Interviewer: What is the target?

Designer: It is a DUF177 domain-containing protein from Acidithrix, possibly just one domain. The site combines loops, strands and an acidic helix, faced by a two-helix minibinder. All structures and binding effects here are computed, not measured.

Interviewer: The target sequence is MSNRDFKVSVTKLLSHPGEPLEVELAGLIGDQFVSSAWVEEGSTTHLSGSLEAVHSGVMFSGVAKVNIVTECRRCLCHSKADLVVEIRELFESDYKEDEGDTYPIHGEFVDLEEMVRDAVVLALPPAPLCKEECAGLCVTCGVDKNLVSCGHDNQGRDPRFSILDQLR

The starting binder is NIIIKKIIKLRELKDEILINLQKEYQRLLKENPDDPRKRRRIKKAYRKIINKIIKIFDSPIQFLIDILKKILQ

The two are predicted to dock like this:
């Protein structure tokens, strides 16, 4: 059963093509993940913008806002962040989504969900840092070098258990 | 530990490739500001490539993690 949170009727827009249709929608887009960043579980995605009738179909222009979690590429710490994504996409009739170069119009409706999911996935930071100068983990003892200066190189402590917990 | 260093190196290589790919993707979008069909094709190609890169790296990383866990038992 498809999610109706992002379905919008375009009947009025097509009847009055000179009047953009304003949208303010909120819903779940499911788990979106790229390597070290993902949409926070259960967080609501907010979509705002307008739909306009154009020569070839319907154009969406707007912004999606979503809460994400990032895993620092150096120290593996998790952080929450807000992702703001600008979106401009064309919707047309009679296209297969994976094979077309636009998004589909389904009868008198557009479903903005796939568009939002695509935009969010493409905007996720692929290798985030908690801060620009993150020192990372010590490969010997597994401590976060941003918090402590371990300074050791052969102290006889085995760090294997610490780093394994962080690697899942 | 040599296995841990290999895991970290694979993650670093994956990260470097994905960062550079995103930079090229953004450049291609900037070169095509008024062509939504071409922009959509660029986006679809980029998504397919990042999915392939993640799959290529995640399997050997998980294999090394599994070996490390077995050694530490």
């Amino acid at each position: 059963m498809s999610n109706r949170d992002f379905k919008v009727s375009v009947t009025k827009l097509l009847s009055h093509p000179g009047e953009p249709l304003e949208v303010e929608l909120a819903g779940l887009i499911g788990d979106q993940f790229v390597s070290s960043a993902w949409v926070e579980e259960g967080s609501t995605t907010h979509l705002s913008g307008s739909l306009e009738a154009v020569h070839s179909g319907v154009m969406f222009s707007g912004v999606a806002k979503v809460n994400i979690v990032t895993e620092c590429r150096r120290c593996l710490c998790h952080s929450k962040a807000d992702l703001v994504v600008e979106i401009r996409e064309l919707f047309e009739s009679d296209y297969k989504e994976d094979e077309g170069d636009t998004y589909p119009i389904h009868g008198e409706f557009v479903d903005l969900e796939e568009m939002v999911r695509d935009a969010v996935v493409l905007a996720l930071p692929p290798a985030p840092l908690c801060k620009e100068e993150c020192a990372g983990l010590c490969v010997t003892c597994g401590v976060d070098k941003n918090l402590v200066s371990c300074g050791h190189d052969n102290q006889g402590r085995d760090p294997r258990f610490s780093i394994l917990d962080q690697l899942r | 530990n040599i296995i841990i260093k290999k895991i970290i190196k694979l993650r670093e290589l994956k990260d470097e490739i994905l960062i550079n790919l995103q930079k090229e993707y953004q450049r291609l979008l900037k070169e095509n500001p008024d062509d939504p069909r071409k922009r959509r094709r660029i986006k679809k190609a980029y998504r397919k490539i990042i999915n392939k890169i993640i799959k290529i790296f995640d399997s050997p990383i998980q294999f090394l993690i599994d070996i490390l866990k077995k050694i530490l038992q």

Each trial edits the incumbent, the best binder so far. What happens with I4L and L72H?

Designer: The pair is predicted to bind better and becomes the incumbent. Neither position had a steady contact. Now L4, in the first helix, meets target I163, while H72, ending the second, rests against target F161 and L164. Added hydrophobic burial may help, though neither edit can be credited alone.

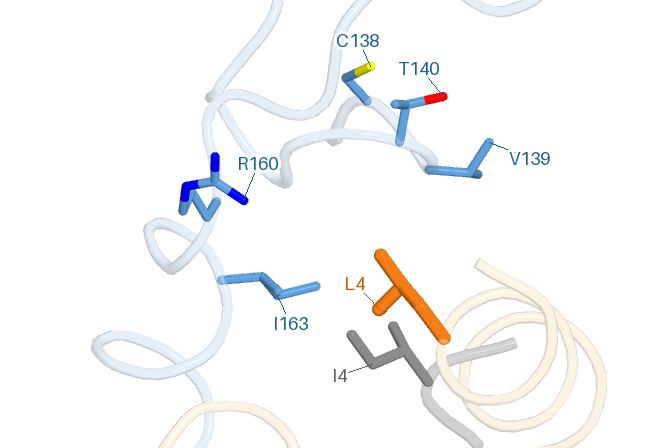
I4L near target V139 and I163, with the old side chain gray, the new one orange and target residues blue. These views use one predicted model apiece and draw its polar contacts as dashes; the discussion ignores those that don't recur across predictions.

Interviewer: How about Y25V with K69D?

Designer: They are predicted to weaken binding. Position 25 loses a faint contact with target L122, and position 69 trades packing against target L164 for a salt bridge to R168. That bridge may not repay losses elsewhere, including binder R41's bridge to target D101.

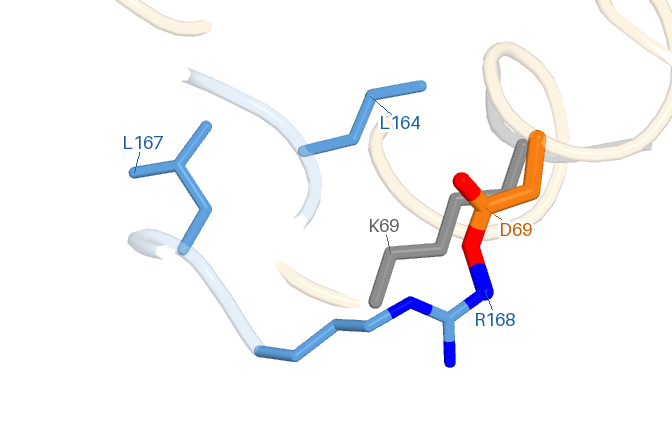
K69D beside target L164, L167 and R168.

Interviewer: What do I8N, Q22L and R47E do?

Designer: They underperform badly in silico. N8 and L22 keep their target partners, V139 and P126. In the second helix, however, E47 gives up arginine's bridge to target D118 and its packing on V121, touching L122 instead. Placing an acid near an acid is a plausible cause, and binder R11 also loses target E71.

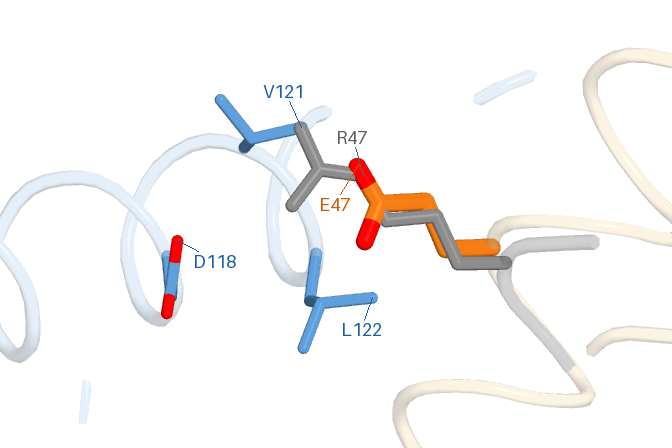
R47E with target D118, V121 and L122.

Interviewer: And D15E, R41K and Y46F?

Designer: That design is much less likely to bind, by the model. E15 still meets target R73 and A127, and K41 still bridges to D101. F46 loosens against target L122, and binder K44 loses its hydrogen bond to target G100. These modest changes don't explain so large a drop.

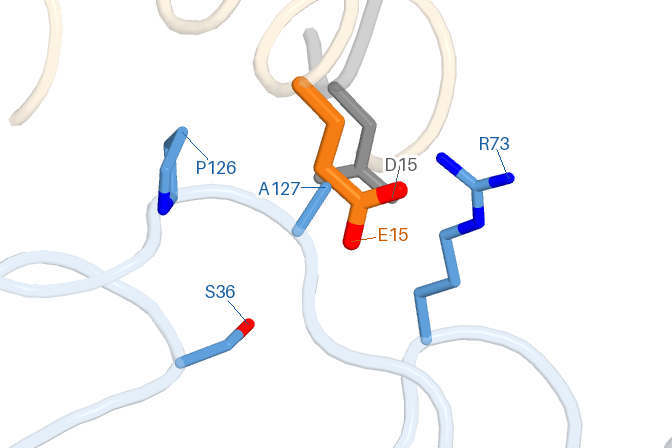
D15E near target R73, P126 and A127.

Interviewer: What comes of L4A, R41K and L68I?

Designer: They are predicted to destabilize the complex greatly. K41 retains the bridge to target D101, but the short A4 loses target I163 and the beta-branched I68 loses L164. Shedding hydrophobic contact may contribute, although R41K cannot be cleared.

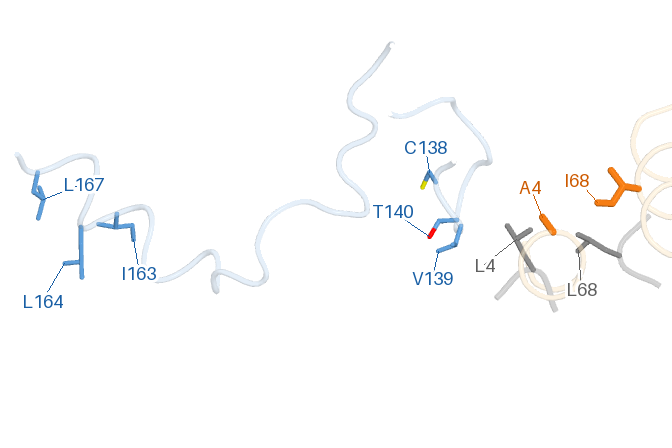
L4A and L68I with target V139, I163, L164 and L167.

Interviewer: Suppose the edits are D15A, R37V and R40V?

Designer: The binder is predicted to bind far worse. A15 loses target A127. Early in the second helix, R37 bridged to target E92, while R40 bridged to D118 and hydrogen-bonded to Y103. Valine has neither the reach nor the charge for these bonds, which probably matters on such an acidic surface.

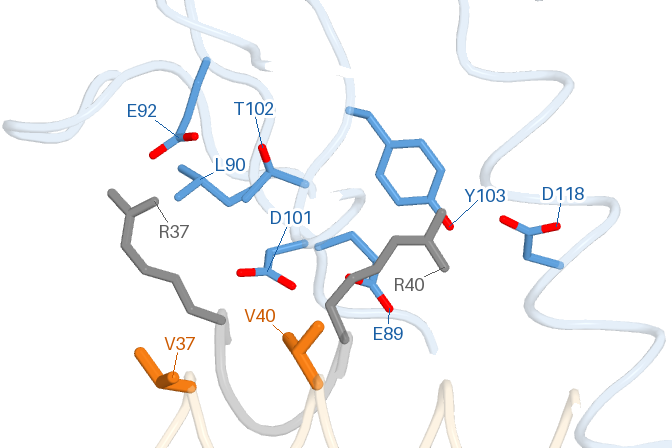
R40V and R37V near target E92, D101, Y103 and D118.

Interviewer: How do L18K, R41A and R47H fare?

Designer: They underperform in silico. K18 adds hydrogen bonds to target S35 and the P126 backbone. But A41 loses target D101, H47 keeps V121 without bridging to D118, and binder R40 lets go of D118 too. The lost charge pairs may outweigh the new bonds.

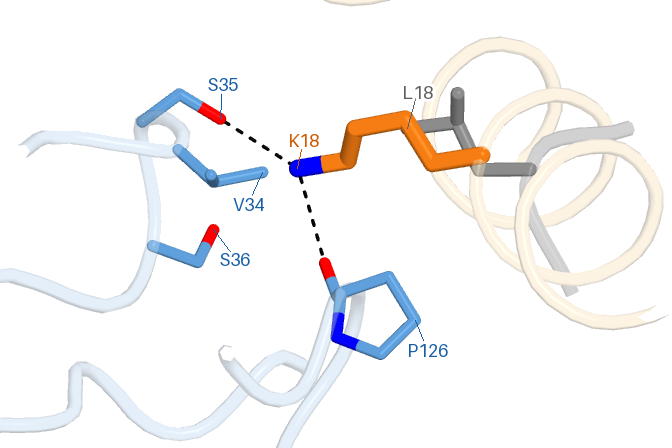
L18K beside target S35 and P126.

Interviewer: What about D15E, I19W and I50R?

Designer: Together they are predicted to weaken binding. E15 keeps its partners, while the bulky W19 loses target A127 and only grazes R73, suggesting a poor fit. Isoleucine at 50 hardly reached target V34, whereas R50 lies against it and hydrogen-bonds to the V121 backbone.

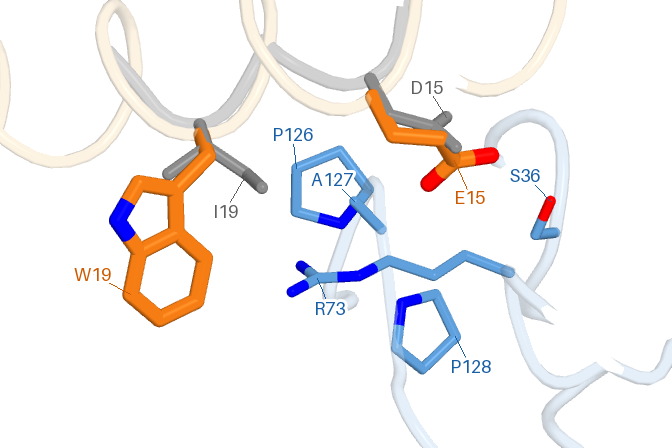
D15E and I19W near target R73, P126 and A127.

Interviewer: And K5E, I50R and H72L?

Designer: This combination outperforms the incumbent in silico and replaces it. E5 loosens against target V139, and restoring L72 gives up target F161 and L164. In the second helix, R50 lays its long chain against target V34 and V121 and bonds to the V121 backbone. That could explain the gain, but I50R also appeared in the previous, losing trial and is not isolated here.

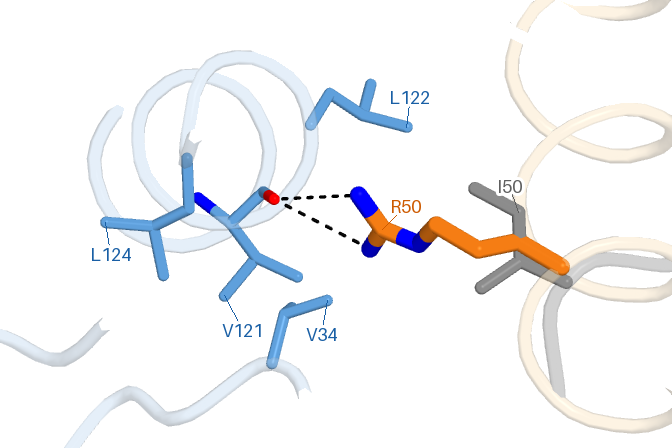
I50R with target V34, V121, L122 and L124.

Interviewer: What follows from R40E and Y46R?

Designer: They are predicted to destabilize the complex severely. E40 loses target D101, Y103 and D118, while R46 leaves target L122 and just brushes D101. The binder shifts position, perhaps because an acid now replaces the arginine that paired with D118.

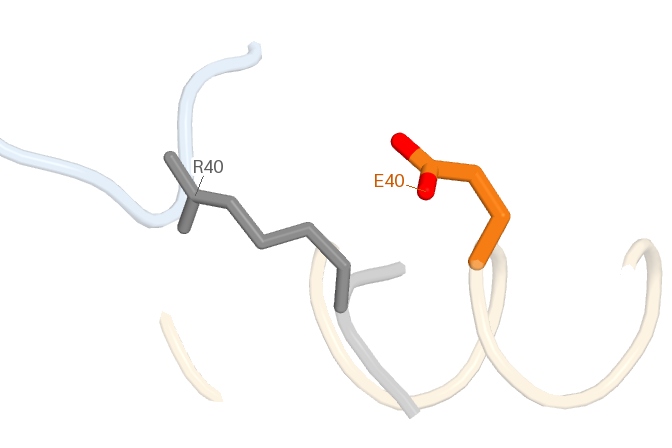
R40E, with the old binder overlaid on the new pose and no target residue close enough to draw.

Interviewer: How does L4S with R50M do?

Designer: It is less likely to bind, by the model. In the incumbent, L4 sits against target V139 and C141, and the small, polar serine loses both. M50 keeps target V34 but loses V121, since its side chain cannot donate arginine's hydrogen bond. Either loss could be responsible.

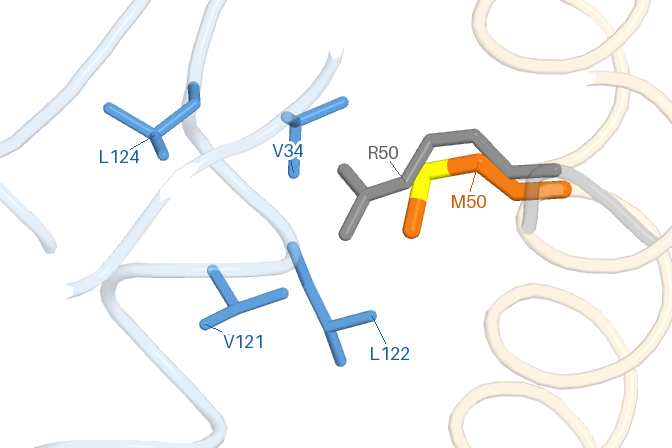
R50M near target V34, V121 and L122.

Interviewer: What about N1K and L18P?

Designer: The pair is predicted to bind much worse. The terminal residue makes only marginal contact either way. P18 still touches target P126, but proline lacks the backbone NH a helix needs and may distort the first helix. Consistent with that, binder K14 loses its bond to target S35.

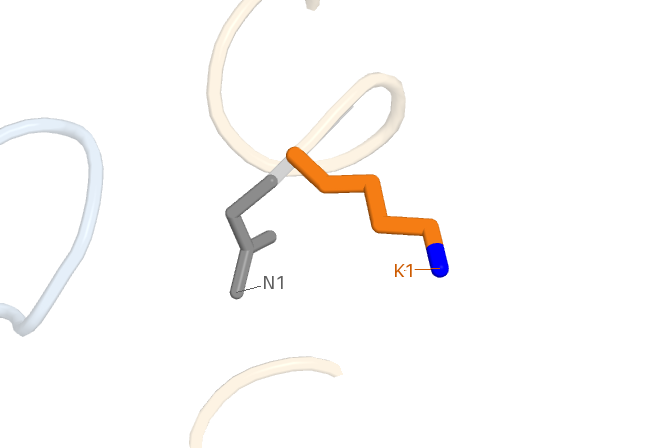
N1K, with the old binder overlaid on the new pose and no target residue near enough to show.

Interviewer: And D15I, L18F and I54M?

Designer: These underperform by a wide margin in silico. F18 adds target S35 and M54 adds V34, while I15 keeps R73 but loses A127. Removing an acid beside that arginine may hurt, but the contacts don't settle the cause.

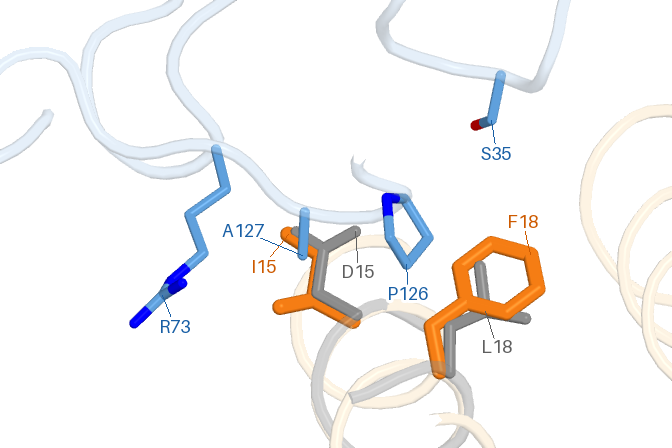
D15I and L18F with target S35, R73, P126 and A127.

Interviewer: What happens with R11Y and K44Y?

Designer: Binding is predicted to weaken. Y11 gives up the salt bridge to target E71 and only skims R73, while Y44 loses lysine's hydrogen bond to the target G100 backbone. The binder moves, possibly because both helices lose a polar anchor.

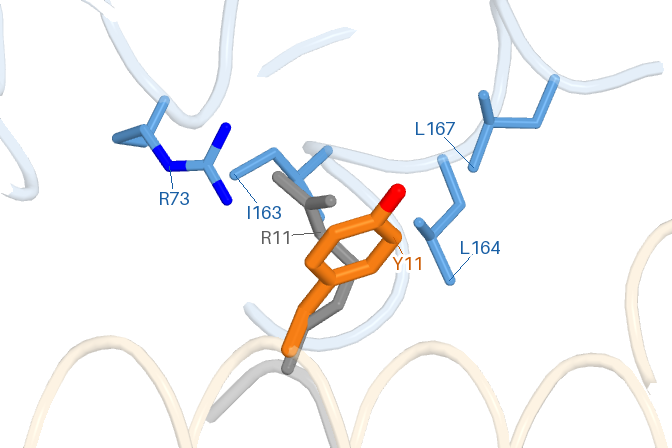
R11Y near target R73, I163, L164 and L167, with the old binder overlaid on the new pose.

Interviewer: How about R11H, K14R and R40K?

Designer: They make the design far less likely to bind, by the model. R14 preserves the bond to target S35, but H11 loses E71. K40 stays against target D101 and Y103 and bonds to the T102 backbone, yet no longer bridges to D118. Positive charge alone may be insufficient at binder position 40.

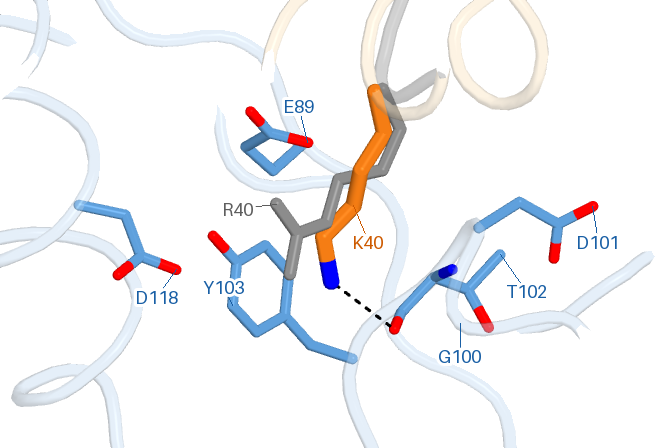
R40K with target D101, T102, Y103 and D118.

Interviewer: What do K9R and K44P give?

Designer: The result is predicted to bind worse. Position 9 has no lasting contact before or after. P44 loses both packing and hydrogen bonding at target G100 and may bend the second helix, making it the likelier cause.

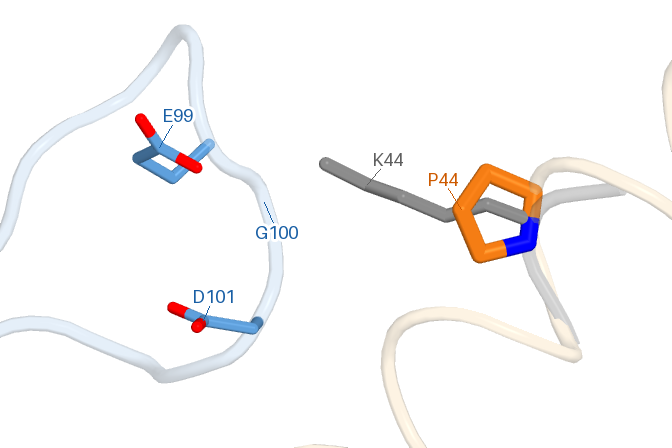
K44P near target E99, G100 and D101.

Interviewer: And R11W with P36Y?

Designer: Predicted binding is about unchanged, so the incumbent stays. W11 trades the bridge to target E71 for packing against R73, L76, L137 and L167. Y36 keeps target M59 and exchanges L90 for a hydrogen bond to R88. The new contacts may offset the old, so the E71 bridge looks replaceable.

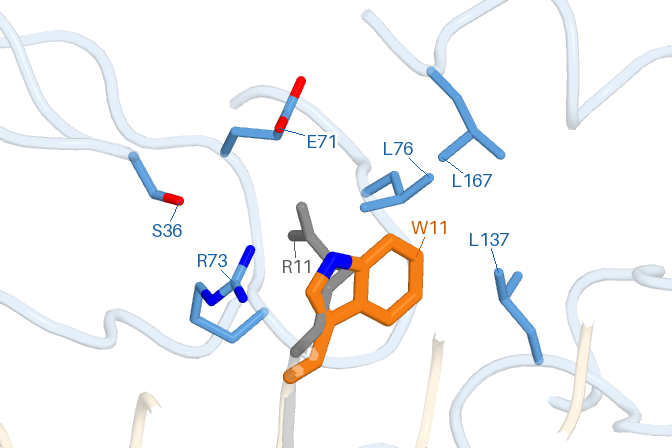
R11W among target E71, R73, L76, L137 and L167.

Interviewer: What about N1H, P36V and K69R?

Designer: They perform much like the incumbent in silico and are not kept. H1 settles against target T140, V36 holds M59 while swapping L90 for E89, and position 69 has no steady partner either way. These sites appear tolerant of such edits.

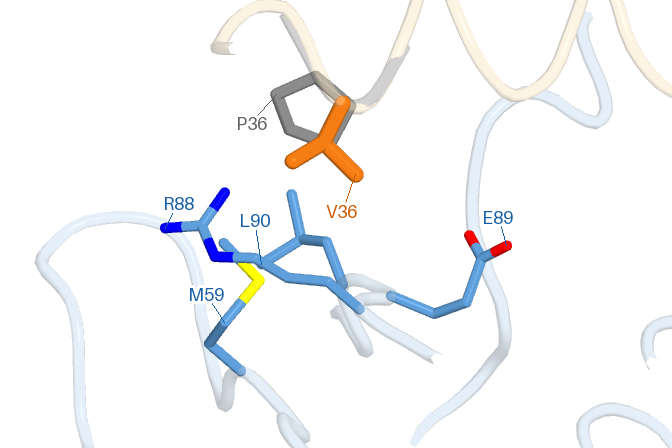
P36V near target M59, E89 and L90.

Interviewer: Which design is best overall?

Designer: It carries I4L, K5E and I50R, with position 72 back to leucine. It is predicted to bind better than the start, with a confidently modelled interface. Its sequence is NIILEKIIKLRELKDEILINLQKEYQRLLKENPDDPRKRRRIKKAYRKIRNKIIKIFDSPIQFLIDILKKILQ

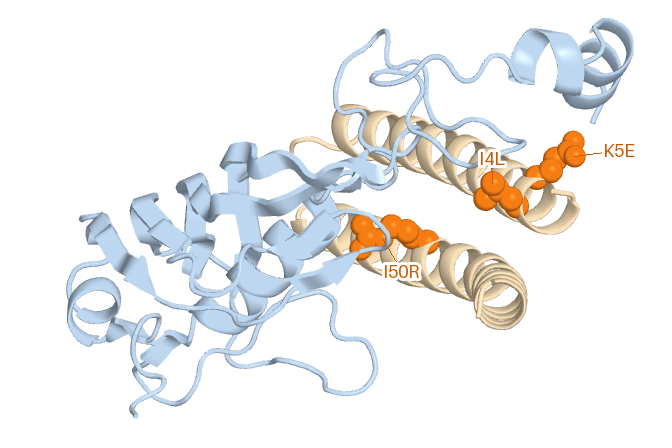
The final complex, with the target pale blue, the binder pale orange and side chains that differ from the start as orange spheres.

Interviewer: What does this target want from a binder?

Designer: With the caution that edits always came in groups, the predictions favor a basic second helix. Binder R37 pairs with target E92, R40 and R47 with D118, R41 with D101, and K43 with E89, while K44 bonds to the G100 backbone. Binder Y46 covers target L122, and R50 offers both packing and a hydrogen bond at V121.

On the first helix, they favor leucine at 4 against target V139 and C141, aspartate at 15 and isoleucine at 19 by R73 and A127, and leucine at 18 against P126. Binder position 11 appears to accept arginine or tryptophan, and position 36 several side chains that reach target M59.

They disfavor acids at binder positions 40 and 47, small residues at 4, replacing the arginines that face the acidic patch, and prolines at 18 or 44, within the helices.